Reshaping a minibinder against a Campylobacter autotransporter barrel

A tryptophan stands out among the strands of this site, a broad aromatic side chain in a neighbourhood rich in charged residues. It belongs to the target, an autotransporter outer membrane beta-barrel domain-containing protein from Campylobacter, of which the sequence here may be a single domain. However plausible they look, all the structures and binding effects below are computed rather than measured.

Target sequence: MARVYGSYVYDFQAKKALGDEDDTTIKWNTHKFIIGADYTPTIAQDFKLILGGYTGYSRLNLKVSDKEDGTEKGNANGWILGAKIGGEYALDAHNAVEFGIKADRTDYGKIDKFELKDIKETNVGLYLGYTYKF

Starting binder, 80 residues: MSVRKLSAYLYQESDGEESLKLQLDNDFTIFVISNKDSGIAEKLRKAFESLDFDGFELVRAEPYDDDDGLYYYFEFRREI

Structure prediction before any mutation:
């Protein structure tokens, strides 16, 4: 049992003012485009193990605003590498729930405009998903 | 103001079955960034050092020398 996939993730991480409320604000977001493959053996009635890996692309957009100097924008692009382990429980022929643990890393590199480099993001966490099977 | 990560997955199974998954994540995140010690970098350094936003905490801030100048390394962590 195996599956391949494409995915899109949008993540707003900082819309509020950062640091001093009156002087400088920093906001960023990411758009992630992911492809992956999972090994999905049935290990019990209605239950599949999920073992997977993924890679992809993330665009980081950074906005720095200063009340005196105005707003400047920059971006960086990064490659994602990650893995997951989880389980899927079938509710019926068309509906399932999936849960597990994911870990990934994205290396964005640099944003020369702001003299930023070695920008990296590591995520480790729990996920919960609902799957509809056509 | 925190926006939960939401994602959609389109699967193609080895037996030809297709499926759509909607997924929510709750992540521990480590975010790192280095900034060259310069005029604009000083504003960014102060902003990064004063931050507690959307659950991120600054856990390291330290200078280091590199081949092309002095840099500041920043490490932020957000717990689940």
């Amino acid at each position: 049992m195996a599956r391949v996939y494409g995915s899109y993730v949008y993540d707003f991480q900082a819309k509020k003012a950062l640091g001093d409320e009156d002087d400088t604000t920093i906001k960023w977001n990411t758009h992630k485009f992911i492809i992956g493959a999972d090994y999905t053996p049935t290990i019990a009635q209605d239950f599949k193990l999920i073992l997977g890996g993924y890679t992809g692309y993330s665009r980081l957009n950074l906005k720095v605003s200063d009340k005196e100097d105005g707003t400047e924008k920059g971006n960086a692009n990064g490659w994602i590498l990650g893995a997951k382990i989880g389980g899927e429980y079938a509710l019926d022929a068309h509906n399932a729930v999936e849960f597990g643990i994911k870990a990934d890393r994205t290396d964005y590199g640099k944003i020369d405009k702001f003299e930023l480099k070695d920008i990296k993001e590591t995520n480790v966490g729990l996920y919960l998903g609902y799957t509809y099977k056509f | 103001m925190s926006v939960r990560k939401l994602s959609a997955y389109l699967y193609q199974e080895s037996d030809g079955e297709e499926s759509l998954k909607l997924q929510l994540d709750n992540d521990f995140t480590i975010f790192v960034i280095s900034n060259k010690d310069s005029g604009i970098a000083e504003k960014l350094r102060k902003a990064f050092e004063s931050l507690d936003f959307d659950g991120f905490e600054l856990v390291r801030a330290e200078p280091y020398d590199d081949d092309d100048g002095l840099y500041y390394y920043f490490e932020f962590r957000r717990e689940i």

The binder's first strand pairs with the target's N-terminal strand, and its long second strand runs along the target's C-terminal stretch. Its first helix lies against target I26, V64 and F114. Each step applies several swaps together to the running best, initially the starting design, so any explanation is an inference. Target residues are labelled as such, and all others belong to the binder.

Step 1 is E13S+Q23F. E13, in the first strand, rests against target R3, while Q23, in the second, meets target Y127 and G129. The pair is predicted to weaken binding greatly and is dropped. The binder can no longer be placed reliably, so there are no new contacts to explain the loss.

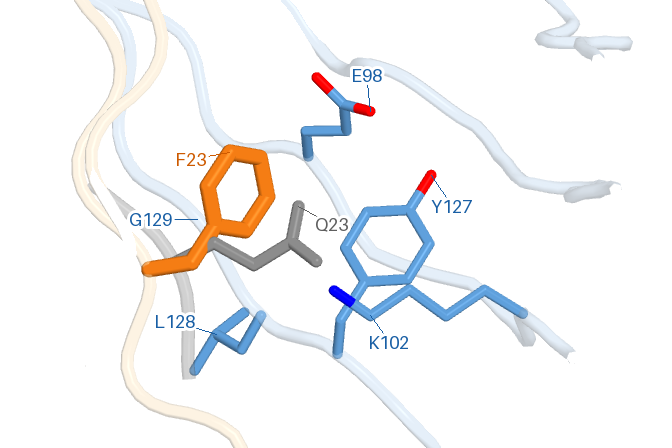
Q23F near target E98, Y127 and G129, with the old side chain gray, the new one orange and target residues blue. Only one of the repeated predictions is pictured each time, with dashes for its possible hydrogen bonds; a bond that most other predictions lack is treated as absent in the text.

Step 2 makes D68S+Y71M. Loop residue D68 grazes target K117, and Y71, in the fourth strand, lies against the same lysine. Predicted binding weakens, and the starting design stays. Both replacements keep similar contacts, which leaves the result unexplained, although a flat ring may support the lysine's hydrocarbon stem better than flexible methionine does.

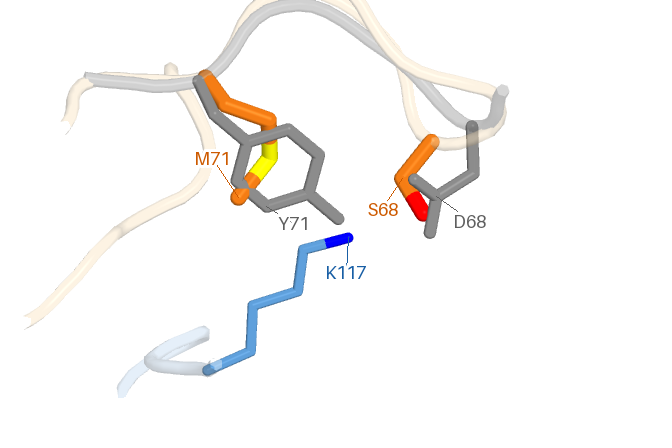
Y71M and D68S beside target K117.

Step 3 combines A8Y+L20E+K36L. These strand residues form backbone hydrogen bonds with target Y8, Y132 and E115 respectively, and L20 also touches target F134. The set is predicted to weaken binding and is discarded. The backbone bonds survive, and L36 adds contact with target E115. One possible cost is that E20 puts a charge against the nonpolar ring of target F134.

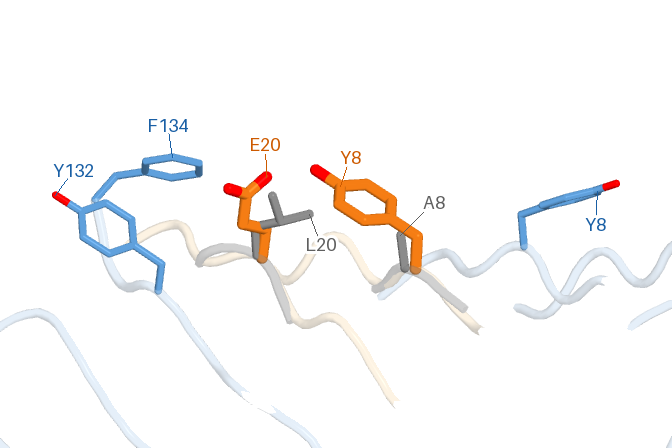
L20E and A8Y with target Y8, Y132 and F134.

Step 4, D27N+T29S+I30S, alters the middle of the second strand. D27 touches target N123, T29 hydrogen-bonds to it, and the backbone of I30 pairs with target T122. Weaker binding is predicted, so nothing carries forward. The hydrogen bonds remain, but N27 only skims the target. Removing a charge and shortening two side chains may loosen this stretch.

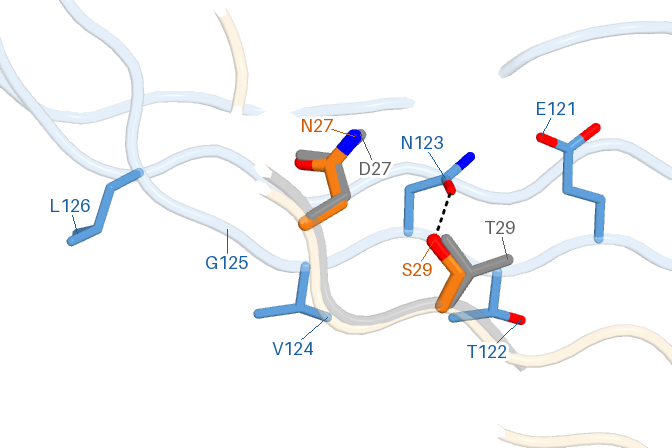
D27N and T29S along target E121 to L126.

Step 5 is N26L+N35V, also in the second strand. N26 pairs through its backbone with target L126, and N35 leans on target L116. The swaps are predicted to strengthen binding, and this design becomes the running best. Both contacts persist. Leucine and valine generally suit strands better than asparagine and may be better neighbours for the target's leucines.

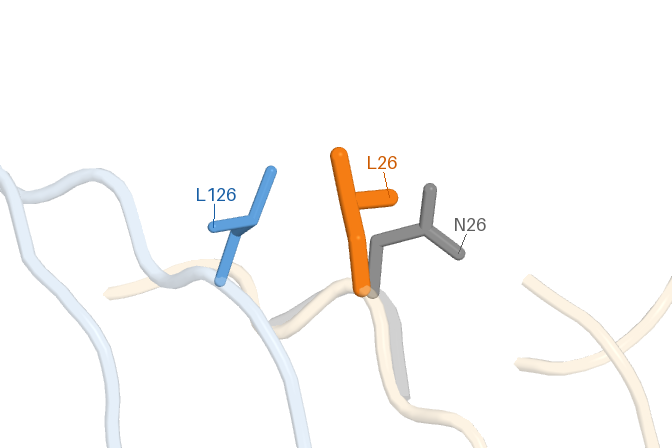
N26L next to target L126.

Step 6 tries S34T+L44I. Strand residue S34 pairs with and touches target K117, while L44 reaches from the helix to target V64. Modelled binding weakens, and the swaps are set aside. T34 keeps its contacts, but I44 leaves target V64 and merely brushes target L116, and neighbouring strand contacts also lapse. Isoleucine, branched close to the backbone, may fit this nonpolar patch poorly.

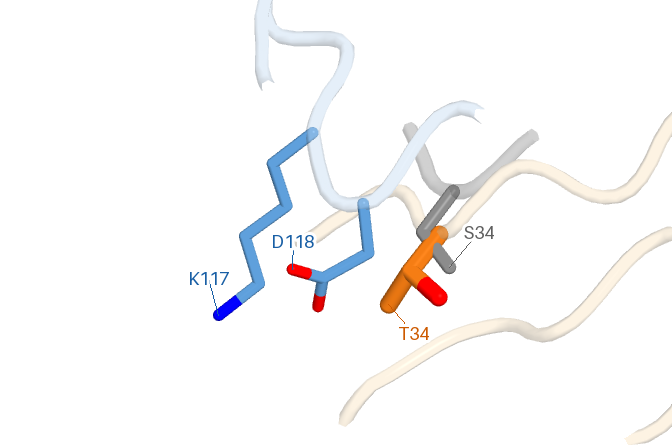
S34T with target K117 and D118.

Step 7 brings Y11I+Q23F+D66Q. In the first strand, Y11 lies against target R3 and Y5 and hydrogen-bonds to target R3 and K84. Q23 touches target Y127, and loop residue D66 forms a salt bridge with target K117. The combination is predicted to weaken binding and is not kept. I11 loses the hydrogen bonds, and Q66 trades the salt bridge for a hydrogen bond. These polar losses may outweigh the added contact of F23 with target E98 and G129.

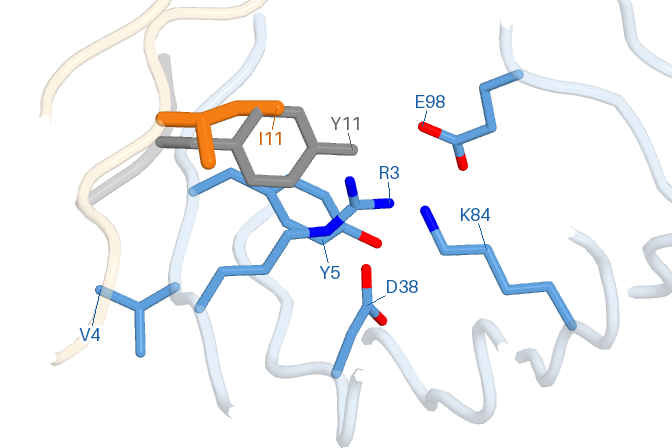
Y11I among target R3, Y5, K84 and E98.

Step 8 makes K5L+Y9H+Y11K along the first strand. K5 bridges to target D11 and hydrogen-bonds to target N123, but sits near the like charge of target K32. Y9 covers target Y5 and S7, and Y11 bonds to target R3 and K84. Predicted binding is essentially unchanged, and the running best stands. H9 keeps its contacts, and L5 gives up the polar interactions. K11 gains salt bridges to target E88 and E98 while approaching positive target R3, so gains and losses plausibly cancel.

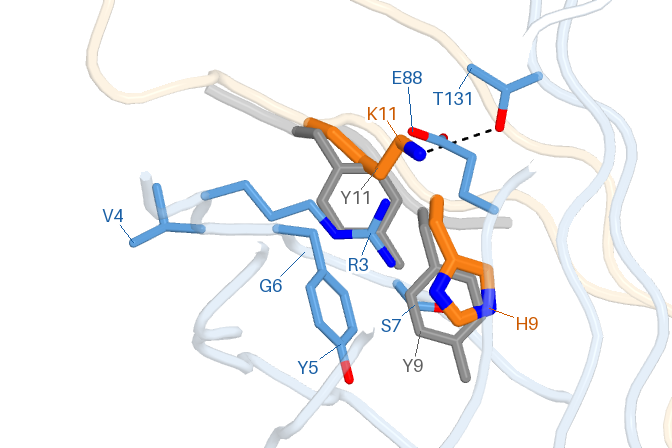
Y11K and Y9H with target R3, Y5, S7, E88 and T131.

Step 9 is F28E+I30T+F31R in the second strand. F28 and I30 pair by backbone with target V124 and T122, and F31 nestles among target W28, L60, I119 and E121. Stronger binding is predicted, and all three swaps join the running best. The pairing holds, while R31 stays against the tryptophan and forms a salt bridge with target E121. Arginine may suit this spot because it can lie along a ring while meeting an acid, though its share of the gain is not isolated.

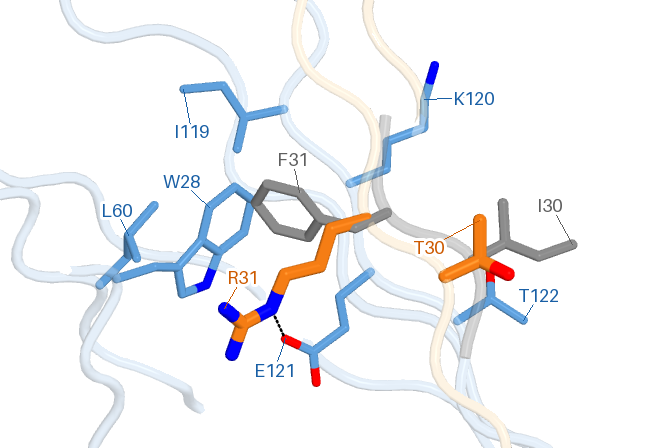
F31R and I30T near target W28, L60, E121 and T122.

Step 10, E28G+T30I, revisits the residues paired with target V124 and T122. It is predicted to weaken binding sharply, so E28 and T30 stay. The backbone bonds persist, but K5 loses its hydrogen bond to target N123, and T29 and I33 lose contact with target E121 and L116. Glycine may make this part of the strand too flexible, and restoring isoleucine may undo some of the previous gain.

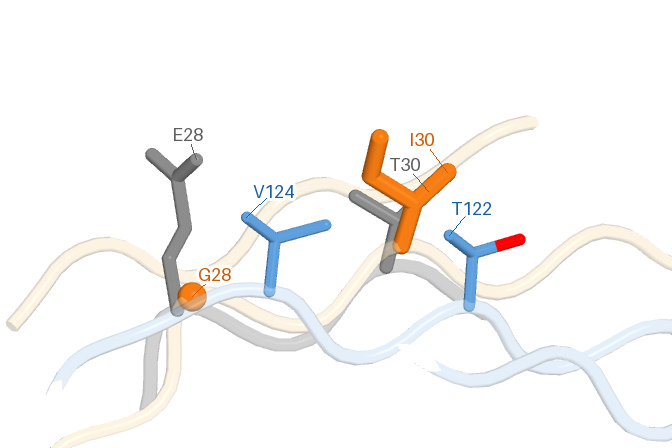
E28G and T30I opposite target V124 and T122.

Step 11 applies L20F+L22G. These second-strand leucines pair with target Y132 and Y130, and L20 also meets target F134. Computed binding stays about level, and the running best is retained. F20 still touches target F134, and both backbone pairings hold. Glycine thus seems tolerable here, at least alongside a larger nonpolar neighbour.

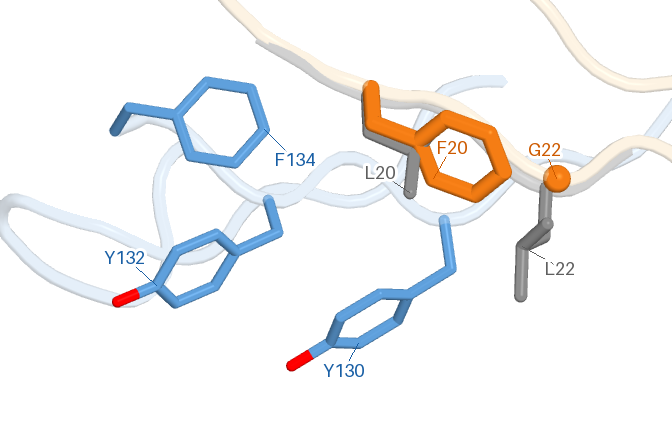
L20F and L22G with target Y130, Y132 and F134.

Step 12 combines R4Q+L20H+L26M. The old residues pair through their backbones with target F12, Y132 and L126, spanning both binder strands. A large weakening of binding is predicted, and the set is dropped. The binder shifts position, and none of the new residues holds a consistent contact. The contacts do not reveal which swap prompts the move.

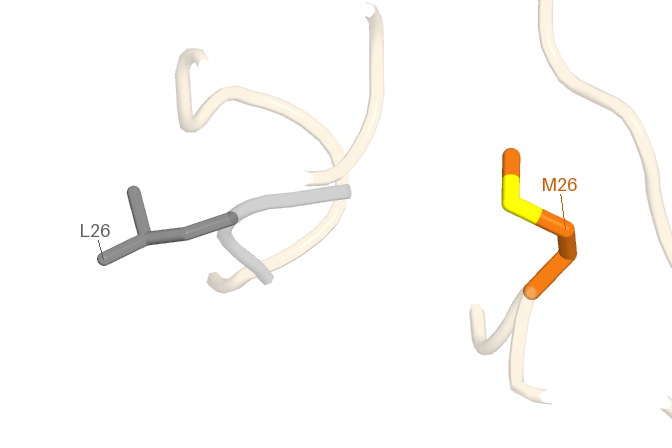
L26M, with the old binder laid onto the new pose and no target residue close enough to draw.

Step 13 is D27N+S34P+K43A. D27 forms a salt bridge with target K102, S34 pairs with target K117, and helix residue K43 touches target D66 and bridges to target D69. The swaps are predicted to weaken binding and are left behind. P34 keeps a backbone bond, but N27 loses its salt bridge and A43 has no lasting contact. The missing charge pairs are a likely cost, despite a new one between D68 and target K117.

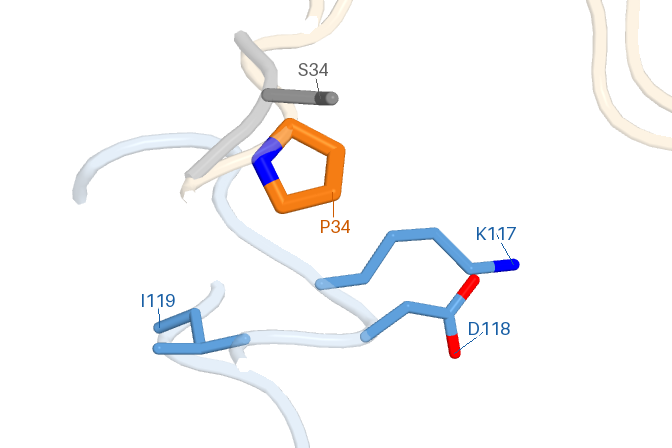
S34P beside target K117, D118 and I119.

Step 14 tries E17M+R31T+K36V in the second strand. E17 has no consistent partner, R31 engages target W28 and E121, and K36 pairs with target E115. Predicted binding weakens, leaving the running best in place. M17 grazes target F134, and V36 adds contact with target E115. T31 still reaches the tryptophan but cannot form the salt bridge, which suggests that arginine's charge is useful here.

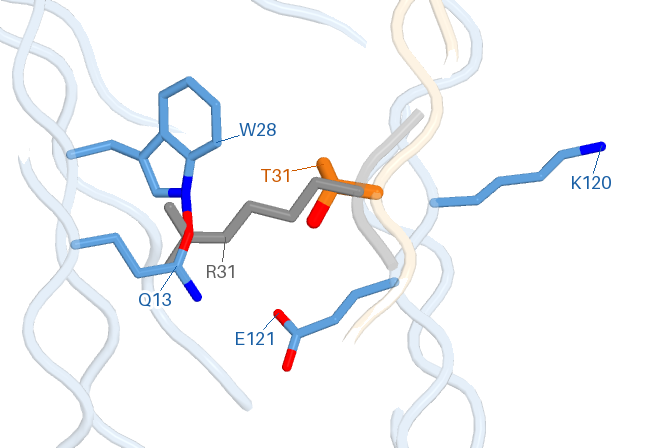
R31T with target Q13, W28, K120 and E121.

Step 15 makes E13Y+K36G+L44F. E13 rests on target R3, K36 pairs with target E115, and L44 now touches target V64, F114 and L116. The trio is predicted to strengthen binding and becomes the running best. Y13 hydrogen-bonds to target R3 and reaches target M1, G36 preserves the pairing, and F44 extends the helix contact to target L62 and E72. The two rings probably fill space better, while glycine may ease the chain's exit from the strand.

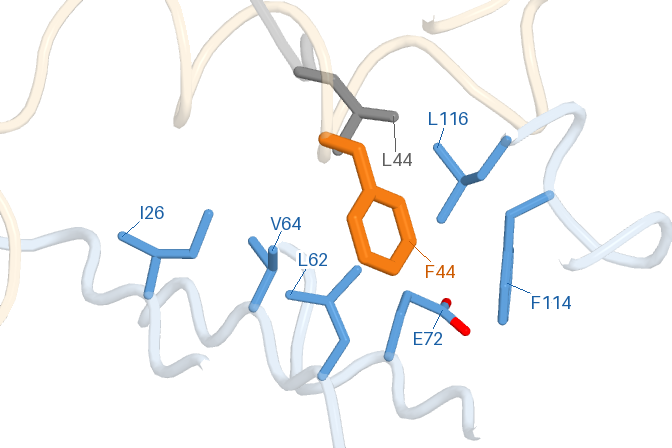
L44F among target L62, V64, E72, F114 and L116.

Step 16 is Y13T+G36N+A41L. Y13 engages target M1 and R3, G36 pairs with target E115, and helix residue A41 lightly touches target F114 and E115. Binding is predicted to weaken greatly, and none of the swaps is kept. T13 retains only target M1, N36 stays paired, and L41 finds no stable partner. S14 and K43 also lose hydrogen bonds to the target, suggesting disturbance at both the strand tip and the helix.

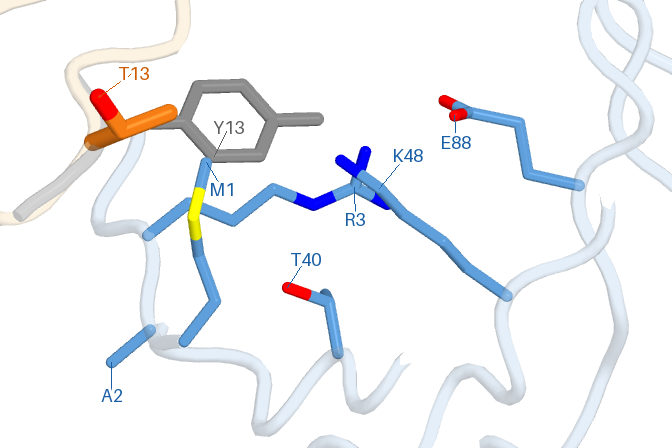
Y13T near target M1, A2 and R3.

Step 17 brings E18I+S19I+S38Q. Early in the second strand, E18 pairs with target F134 and S19 touches target K133, while loop residue S38 hydrogen-bonds to target E115. The prediction is weaker binding, so the running best holds. Both isoleucines contact the target, but I18 lacks the backbone bond and Q38 loses its partner. The added nonpolar surface apparently does not repay those hydrogen bonds.

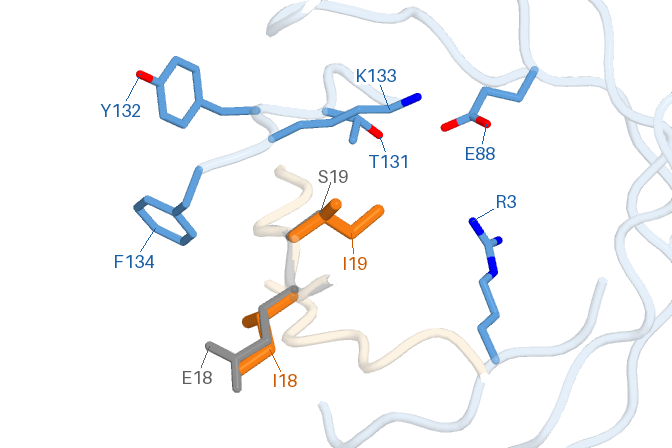
S19I and E18I with target T131, K133 and F134.

Step 18 applies Y13F+A41N+F44L. Y13 hydrogen-bonds to target R3, A41 skims target F114 and E115, and F44 spreads across the patch around target V64. The set is predicted to weaken binding and is discarded. F13 keeps its neighbours but loses the hydrogen bond, and L44 touches only target V64. Although N41 bonds to the backbone of target F114, the tyrosine hydroxyl, the helix ring or both seem to be worth more.

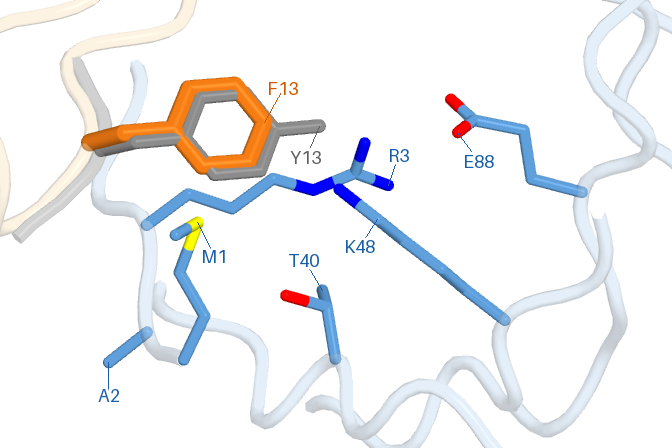
Y13F beside target M1, A2 and R3.

Step 19 is Q12G+K43D. Q12 pairs with target V4 in the first strand. K43 lies along target V64, D69 and E72 and hydrogen-bonds to the backbone of target D69 and G70. Predicted binding weakens severely, and the pair is dropped. G12 stays paired, but D43 has no lasting contact, and bonds lapse at both ends of the first strand. The acidic patch may repel aspartate, and glycine may slacken the strand.

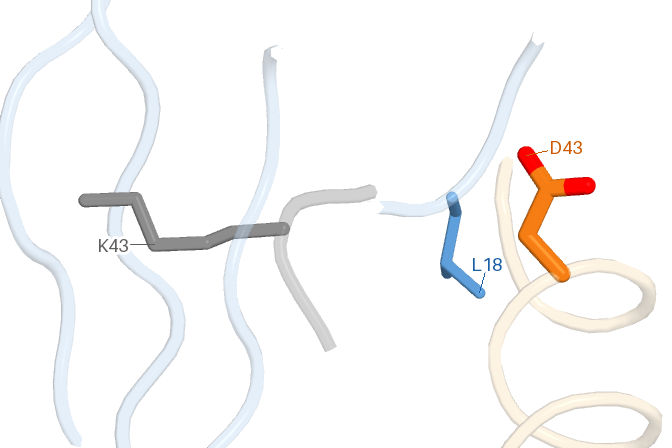
K43D with target L18, the old binder laid onto the new pose.

The best design overall is the one from step 15, carrying E13Y+N26L+F28E+I30T+F31R+N35V+K36G+L44F. It is predicted to bind far more strongly than the starting design, and its interface is modelled with confidence.

Final binder: MSVRKLSAYLYQYSDGEESLKLQLDLDETTRVISVGDSGIAEKFRKAFESLDFDGFELVRAEPYDDDDGLYYYFEFRREI

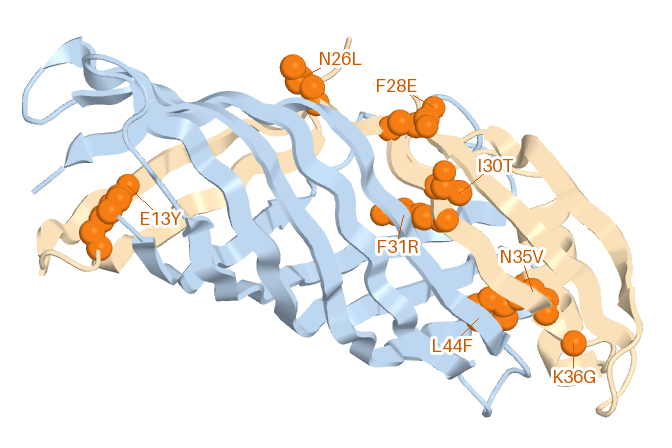
The whole final complex, with the target pale blue, the binder pale orange and side chains that differ from the start as orange spheres.

The predictions favor a binder that pairs with both target edges, using residues 4 to 14 against target A2 to F12 and residues 18 to 36 against target E115 to F134. On that framework, they favor tyrosine at 13 for target R3, arginine at 31 between target W28 and E121, and phenylalanine at 44 against target L62, V64, F114 and L116. Nonpolar side chains suit 20, 26 and 35, and glutamate at 28 and threonine at 30 accompany the arginine. Position 11 appears to need polar bonds, whether from tyrosine or lysine. Complementary charges complete the site, with lysine at 43 near target D69 and E72, and aspartates at 27 and 66 facing target K102 and K117.

Because the swaps come in groups, each preference remains an inference. The predictions disfavor stripping those charges, shrinking the rings at 13 and 44, or trading hydrogen bonds for nonpolar bulk. Glycine depends on its location: it is accommodated at 22 and 36, but accompanies large predicted losses at 12 and 28, where it is best avoided.